The target was an RNA polymerase sigma-70 region 2 domain-containing protein from Planctomycetota.

Target sequence: MGQDQRTLDFLGLFVRHQQEIYAYILTLVPHVNDADDLFQDGMTVMWRKFDQFKPGTNFAAWGIQVIRYLILDYRRNLARSKRVLMEDSLFEALMDRIPTIQDELVARIEALRKCQARLDDRAKRILKMRYEHNTAIEEIASYLKVSRRHVYHILGQINAVLLRCMRRTLAEGSRPI

Starting minibinder sequence: EEEEEEEEEEEEEEDNQYNVIFIKPIIEEFEKFLAKATSENDKEALKTAIGNMQKRLAKYDGFFF

The predicted pose of the binder on its target:
């Protein structure tokens, strides 16, 4: 029971922050297959070390600290095979700079979450099917009793609502007070 | 009969919305590093990384979230 709760807590945080972690890896590991492997290894290591994460602190920042060690080990292996292209000074500068850029994106993520919460229940279910459950478009069409083309139209309408809401939300947050 | 593009399309479905939000600003930062780079190895590495990230954005460009 406690381990099931620990797993649910971790997955909730990971799903919420995985895009920041993945983007960090992609910028430092240009081969997509290697980046995907490091991302999966990173999730495993973060899960194993989850007890070290202090609740209420920045999960993405903590996860990136875990990932940095995996990326440095990956680079060390490339250096042994003489496949390293990027100089150490540039690599270290990118490792430090990217998290600061990602901090600027926090407002966009918060706006997206607020705007998703305002969607009606039908729209929320469609987004859940599409992005959380990876439901095929044909299955979504069957569930809604519409054509595939109509599903894409519905998703487009949802995106338009979210984009408008996010732009409004971000404009309010950027006003000086 | 299975093409590599089909596998990439399935992977693309999971990445679209959040990768656009996070990857595009990082491409812009890499472009700033590229403008300052003096090493040919660094220039090549940066150009490769930018190109790979742009390919992922192009595949998801029709569905923004």
């Amino acid at each position: 029971m406690g381990q099931d709760q620990r797993t649910l807590d971790f997955l909730g945080l990971f799903v919420r922050h995985q895009q920041e972690i993945y983007a960090y890896i992609l910028t430092l590991v240009p081969h997509v297959n290697d980046a995907d492997d490091l991302f999966q290894d990173g999730m495993t290591v973060m899960w194993r070390k989850f007890d070290q994460f202090k609740p209420g602190t920045n999960f993405a920042a903590w996860g990136i600290q875990v990932i940095r060690y995996l990326i440095l080990d990956y680079r060390r292996n490339l250096a042994r095979s003489k496949r390293v292209l990027m100089e150490d000074s540039l690599f270290e500068a990118l490792m430090d700079r990217i998290p600061t850029i990602q901090d600027e994106l926090v407002a966009r993520i918060e706006a997206l979450r607020k705007c998703q919460a305002r969607l009606d229940d039908r729209a929320k279910r469609i987004l859940k099917m599409r992005y959380e459950h990876n439901t095929a478009i044909e299955e979504i069409a069957s569930y809604l009793k519409v054509s595939r083309r109509h599903v894409y139209h519905i998703l487009g309408q949802i995106n338009a609502v979210l984009l408008r809401c996010m732009r409004r939300t971000l404009a309010e947050g950027s006003r000086p007070i | 009969e299975e093409e590599e593009e089909e596998e990439e399309e399935e992977e693309e479905e999971e990445d679209n919305q959040y990768n656009v939000i996070f990857i595009k600003p990082i491409i812009e930062e890499f472009e700033k590093f590229l403008a300052k780079a003096t090493s040919e190895n660094d220039k090549e590495a940066l150009k490769t990384a930018i190109g790979n990230m742009q390919k992922r954005l192009a595949k998801y460009d029709g569905f923004f979230f």

All structures and effects on binding described here were predicted computationally, not measured in a laboratory.

## Step 1: Positions 22, 30 and 42

Carrying phenylalanine 22 to histidine, phenylalanine 30 to glutamine and aspartate 42 to phenylalanine, the binder was predicted to attach about as firmly as the starting design, which remained the baseline. Helix 1 became more polar and helix 2 gained an aromatic ring, but neither design could be placed reliably on the target.

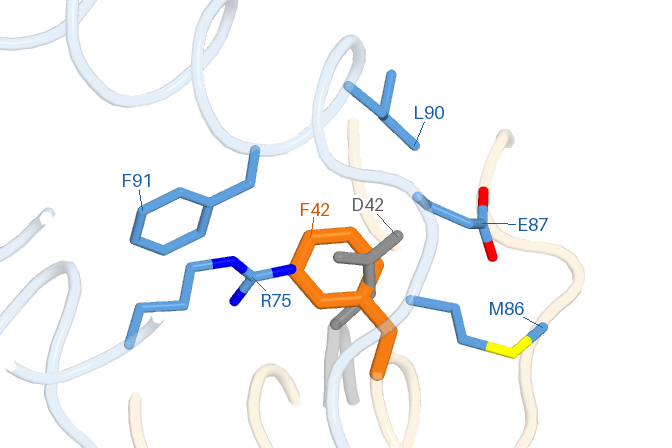
Aspartate 42 to phenylalanine, with the old binder overlaid on the new pose, showing the old side chain in gray, the new in orange and target Met86, Glu87 and Leu90 in blue. Each close-up shows one of several predicted models, with close polar atoms joined by dashes; the text follows the consensus of the predictions, so the two can differ.

## Step 2: Positions 42, 46, 63 and 65

This step examined aspartate 42 to serine, leucine 46 to histidine, phenylalanine 63 to alanine and phenylalanine 65 to tryptophan; the prediction was reduced binding. Loss of hydrophobic surface at binder position 46 in helix 2, or 63 in the terminal loop, may have contributed, although no dependable contacts supported this.

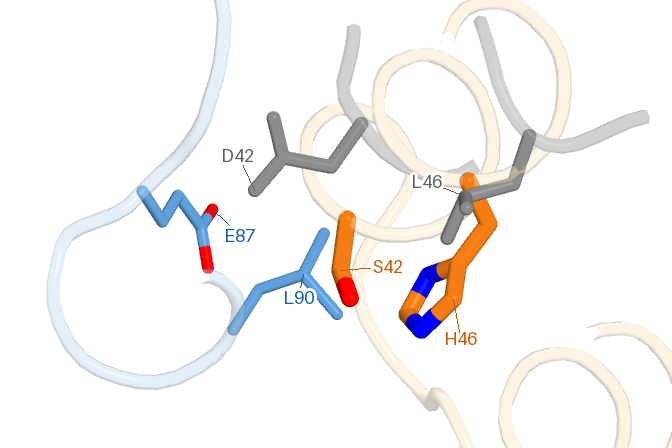
Aspartate 42 to serine and leucine 46 to histidine near target Glu87 and Leu90, with the binders overlaid.

## Step 3: Position 11

The predicted effect of glutamate 11 to methionine was to leave binding essentially as it was. Exchanging one charge in the binder's acidic opening stretch for a flexible hydrophobic side chain left its placement unresolved.

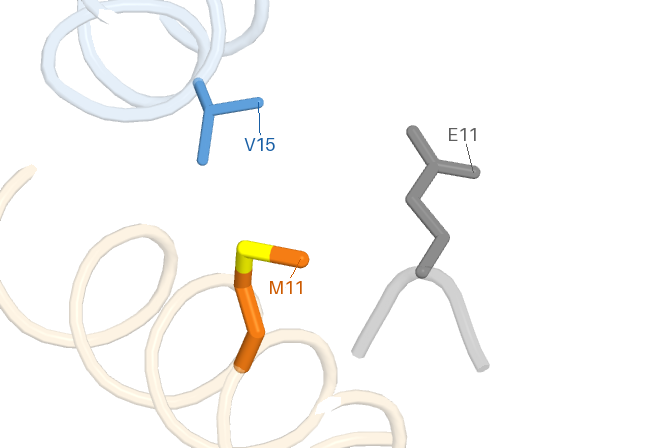
Glutamate 11 to methionine near target Val15, with the binders overlaid.

## Step 4: Positions 11, 26 and 33

For predicted binding, the combination of glutamate 11 to alanine, isoleucine 26 to glutamate and phenylalanine 33 to leucine was detrimental. Two hydrophobic side chains of binder helix 1 became charged or smaller, but the complex was too uncertain to reveal a cause.

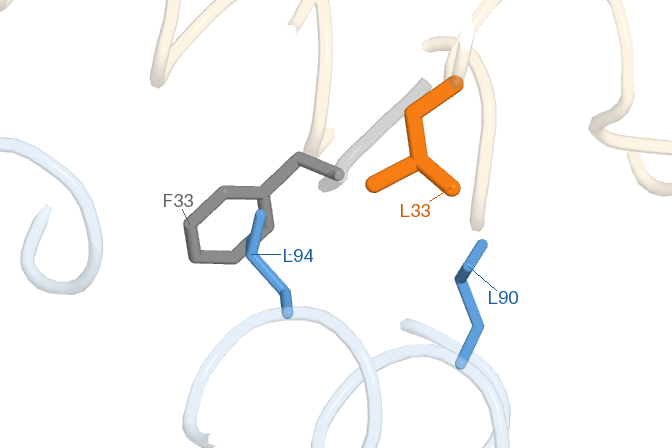
Phenylalanine 33 to leucine near target Leu90 and Leu94, with the binders overlaid.

## Step 5: Positions 11, 14 and 45

Once glutamate 11 to arginine, glutamate 14 to lysine and alanine 45 to aspartate were introduced, the binder was expected to grip more loosely than the baseline. These mutations reversed two charges in helix 1 and added one to helix 2, without yielding interpretable contacts.

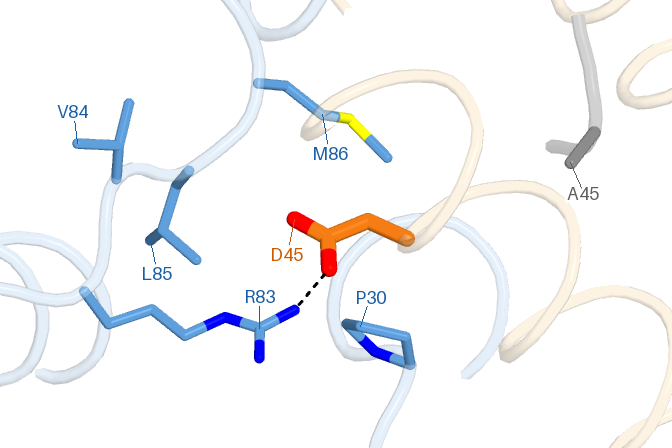
Alanine 45 to aspartate near target Pro30, Leu85 and Met86, with the binders overlaid.

## Step 6: Positions 13, 30 and 41

The variant with glutamate 13 to lysine, phenylalanine 30 to lysine and asparagine 41 to aspartate showed no clear gain or loss in computed binding. As in step 1, a combination that made binder position 30 polar left the binding mode undefined.

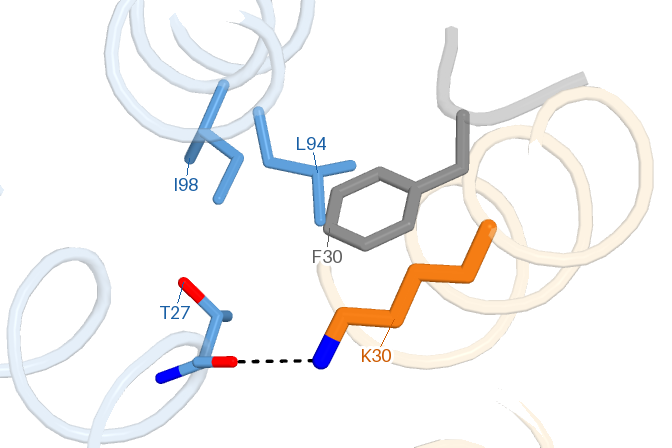
Phenylalanine 30 to lysine near target Thr27, Leu94 and Ile98.

## Step 7: Positions 26, 33 and 42

Carrying isoleucine 26 to glutamine, phenylalanine 33 to isoleucine and aspartate 42 to leucine, the binder was predicted to attach less firmly. Together with step 4, this suggested a role for binder Ile26 or Phe33, although neither was tested alone and the orientation remained uncertain.

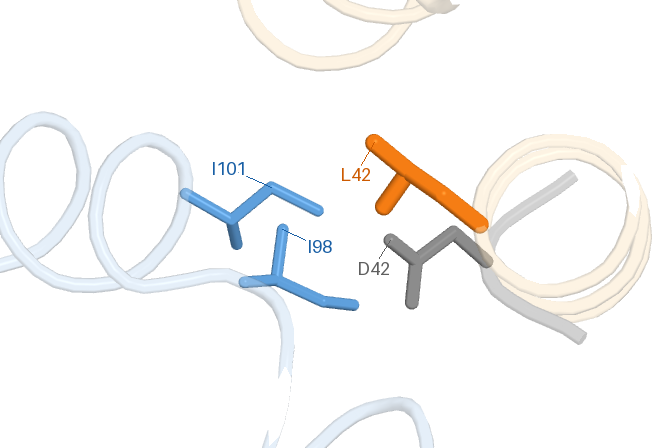
Aspartate 42 to leucine near target Ile98 and Ile101, with the binders overlaid.

## Step 8: Positions 29, 41 and 65

Glutamate 29 to threonine, asparagine 41 to phenylalanine and phenylalanine 65 to tyrosine were examined together; the prediction was weaker binding. Beta-branched threonine may have suited binder helix 1 poorly, but there was no trustworthy interface to explain the result.

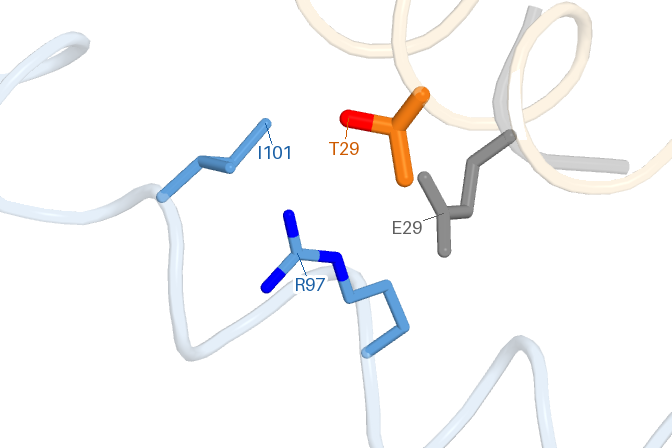
Glutamate 29 to threonine near target Arg97 and Ile101.

## Step 9: Position 29

What glutamate 29 to asparagine did was reduce predicted binding. This single mutation suggested that the charge, reach or helix-forming tendency of binder Glu29 mattered, all of which threonine would also have diminished. The starting design, still without a reliable placement, remained the baseline.

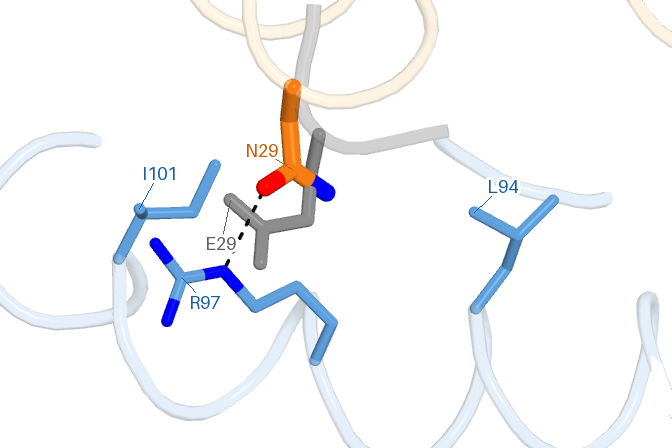
Glutamate 29 to asparagine near target Leu94, Arg97 and Ile101.

## Step 10: Position 30

For predicted binding, phenylalanine 30 to leucine was highly beneficial, and this variant became the baseline. The binder now adopted a well-defined pose, with Leu30 of helix 1 resting against target Thr27. Leucine plausibly fitted where the aromatic ring was too bulky, while keeping a hydrophobic character that glutamine and lysine lacked.

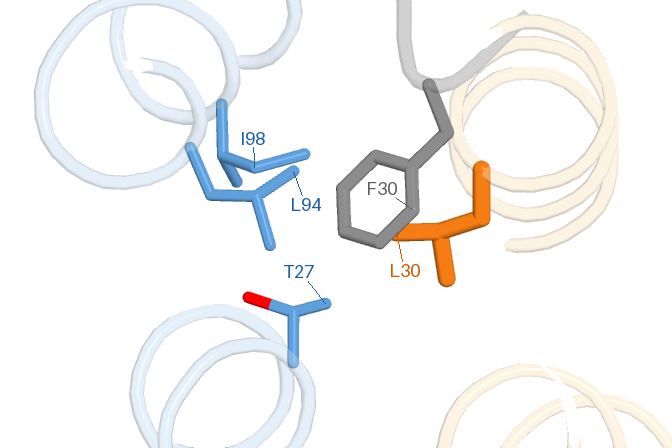
Phenylalanine 30 to leucine near target Thr27, Leu94 and Ile98.

## Step 11: Positions 18, 29 and 33

Once tyrosine 18 to phenylalanine, glutamate 29 to tyrosine and phenylalanine 33 to tryptophan were made in helix 1, the binder was expected to hold the target more loosely than the baseline did.

Binder Glu29 had formed a salt bridge with target Arg97. Tyr29 reached further across the target, adding Leu94 and Ile98, but could not pair with that charge. Binder position 18 lost its contact with target Leu112, and Trp33 kept target Leu90 and Ala93 while losing Leu94 and Arg97. The added packing, including that of binder Leu30 against target Leu94, apparently did not compensate.

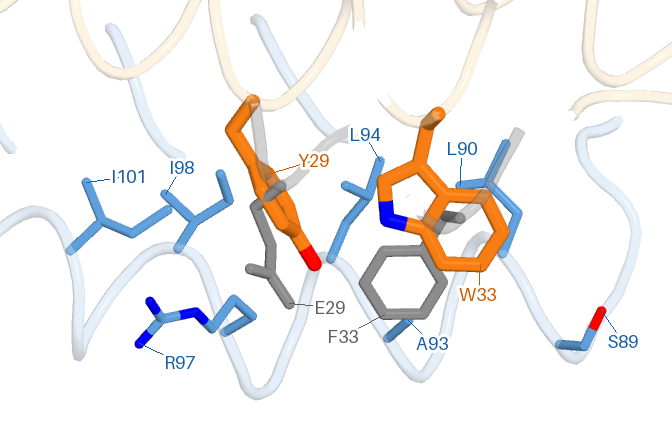
Glutamate 29 to tyrosine and phenylalanine 33 to tryptophan near target Leu90, Leu94, Arg97 and Ile101.

## Step 12: Positions 15, 18, 25 and 53

The variant with aspartate 15 to alanine, tyrosine 18 to arginine, proline 25 to leucine and methionine 53 to leucine was predicted to bind better and was kept as the baseline.

The pose shifted. Whereas binder Tyr18 had lain against target Leu112, Arg18 formed a salt bridge with target Glu20, hydrogen-bonded to the backbone of target Arg16 and packed against target Leu105 and Ile109. Binder Leu25 retained the proline's contact with target Leu105 and added Ile101, Glu104 and Arg108; removing proline may also have regularized helix 1. Binder Ala15 gave up the aspartate's hydrogen bonds and packing with target Tyr131 and only grazed target Arg16. In helix 2, binder Leu53 met target Ala23 and Leu26, as methionine had.

Elsewhere, binder Glu13, Gln17 and Ile21 gained target Tyr131, Leu112 and Leu105, respectively, while binder Phe33 left target Arg97. No single mutation could be credited.

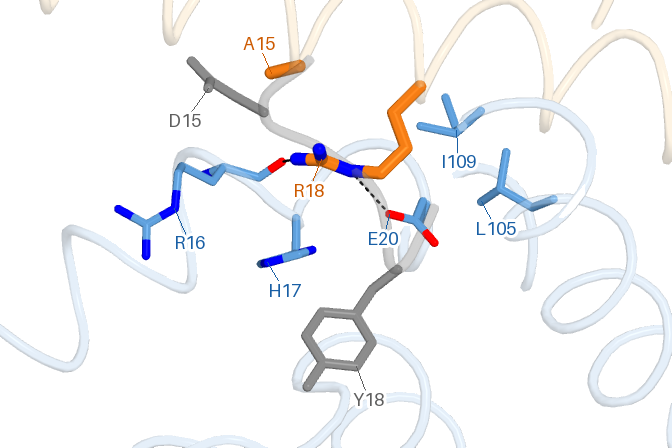
Tyrosine 18 to arginine and aspartate 15 to alanine near target Arg16, Glu20, Leu105 and Ile109, with the binders overlaid.

## Step 13: Positions 19, 48 and 56

Carrying asparagine 19 to serine, threonine 48 to glutamine and arginine 56 to leucine, the binder was predicted to attach more firmly, and all three mutations entered the baseline.

In helix 2, binder Arg56 had hydrogen-bonded to target Gln19 and contacted target Tyr22 and Leu26. Leu56 instead sat against target Tyr22 and Ala23, a largely nonpolar patch that plausibly suited it. Binder Gln48 preserved the contact with target Pro30, while Ser19 exchanged packing against target Gln19 for a light touch on Gln19 and Glu20.

Binder Glu14 also gained a salt bridge with target Arg113, and binder Ala15 and Arg18 settled against target Arg16 and His17, although binder Leu25 lost target Glu104. The improvement could therefore have arisen in either helix.

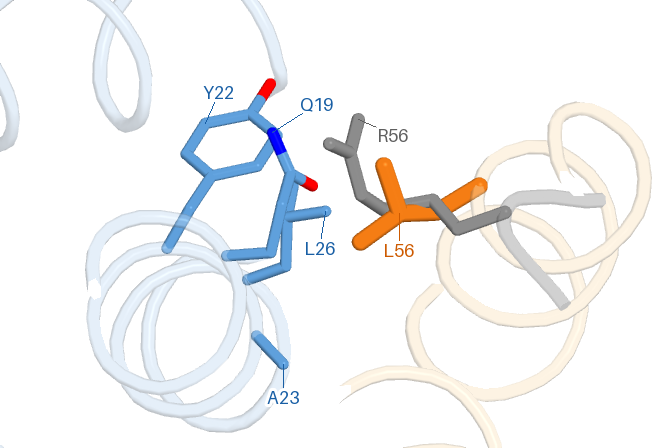
Arginine 56 to leucine near target Gln19, Tyr22, Ala23 and Leu26.

## Step 14: Positions 37, 41 and 45

This step examined alanine 37 to serine, asparagine 41 to aspartate and alanine 45 to glutamine; predicted binding was about the same, and the baseline stood. Binder position 37, in the connecting loop, made no lasting target contact in either form. Binder Asp41 traded glancing contacts with target Leu85 and Glu87 for Val84, and Gln45 moved from target Leu85 to Val84 while keeping Met86. Binder Phe64 lost target Tyr131. These exchanges appeared to be minor or to cancel.

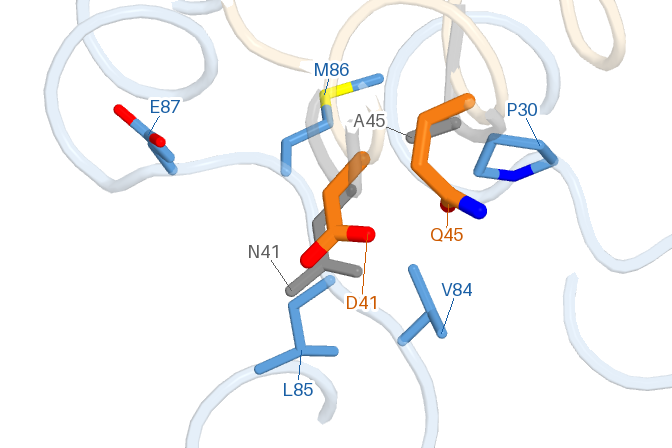
Alanine 45 to glutamine and asparagine 41 to aspartate near target Val84, Leu85, Met86 and Glu87.

## Step 15: Positions 13, 18, 30 and 56

The joint effect of glutamate 13 to aspartate, arginine 18 to lysine, leucine 30 to glutamate and leucine 56 to lysine was to reduce predicted binding.

Binder Glu30 kept target Thr27 but lost Leu94, and the shorter Asp13 kept target Glu132 but lost Tyr131. Binder Lys18 preserved the salt bridge with target Glu20, hydrogen-bonding to target His17 instead of the Arg16 backbone. Binder Lys56 left target Ala23 and resumed the earlier arginine's contacts. Placing a charge beside hydrophobic target Leu94 was a plausible cost, although it was not isolated.

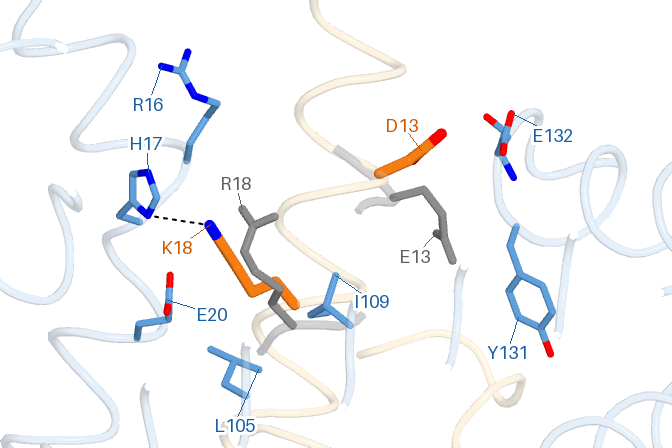
Arginine 18 to lysine and glutamate 13 to aspartate near target Arg16, His17, Glu20, Tyr131 and Glu132.

## Final design and interface preferences

The best design came from step 13, combining its mutations with those of steps 10 and 12. It had a confidently modelled interface and was predicted to bind far better than the starting design.

Final sequence: EEEEEEEEEEEEEEANQRSVIFIKLIIEELEKFLAKATSENDKEALKQAIGNLQKLLAKYDGFFF

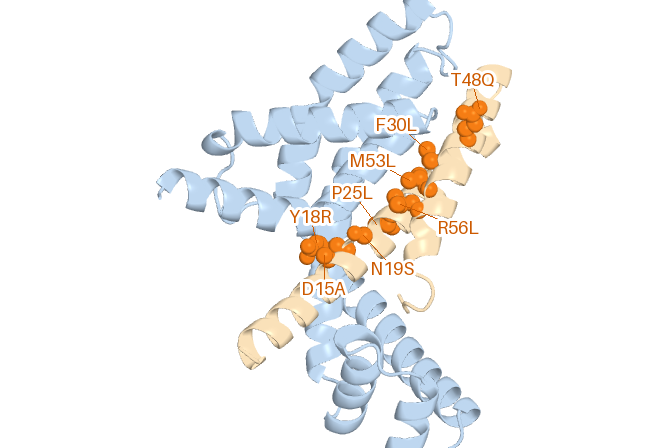
The final complex, with the target in pale blue, the binder in pale orange and side chains that differ from the start as orange spheres.

The predictions favored a hydrophobic face on binder helix 1, where Ile21, Phe22, Leu25, Ile26, Leu30 and Phe33 covered target Ala23, Thr27 and the helical surface from Leu90 to Arg108. Leucine at position 30 had the strongest individual support. Binder Leu46, Leu53 and Leu56 extended this packing to helix 2, meeting target Leu90, Tyr22, Ala23 and Leu26. The binder's phenylalanines 63 to 65 reached target Leu112, Tyr131, Leu155 and Asn159.

Around this core, the predictions favored long, complementary charged side chains: binder Arg18 opposite target Glu20, and binder Glu6, Glu11, Glu14 and Glu29 opposite target Lys128, Arg16, Arg113 and Arg97, respectively.

The predictions disfavored replacing binder Glu29. On weaker evidence from combined mutations, they also argued against polar residues at binder position 26, replacements for Phe33 or Phe65, proline at position 25, and charges at positions 30 and 56.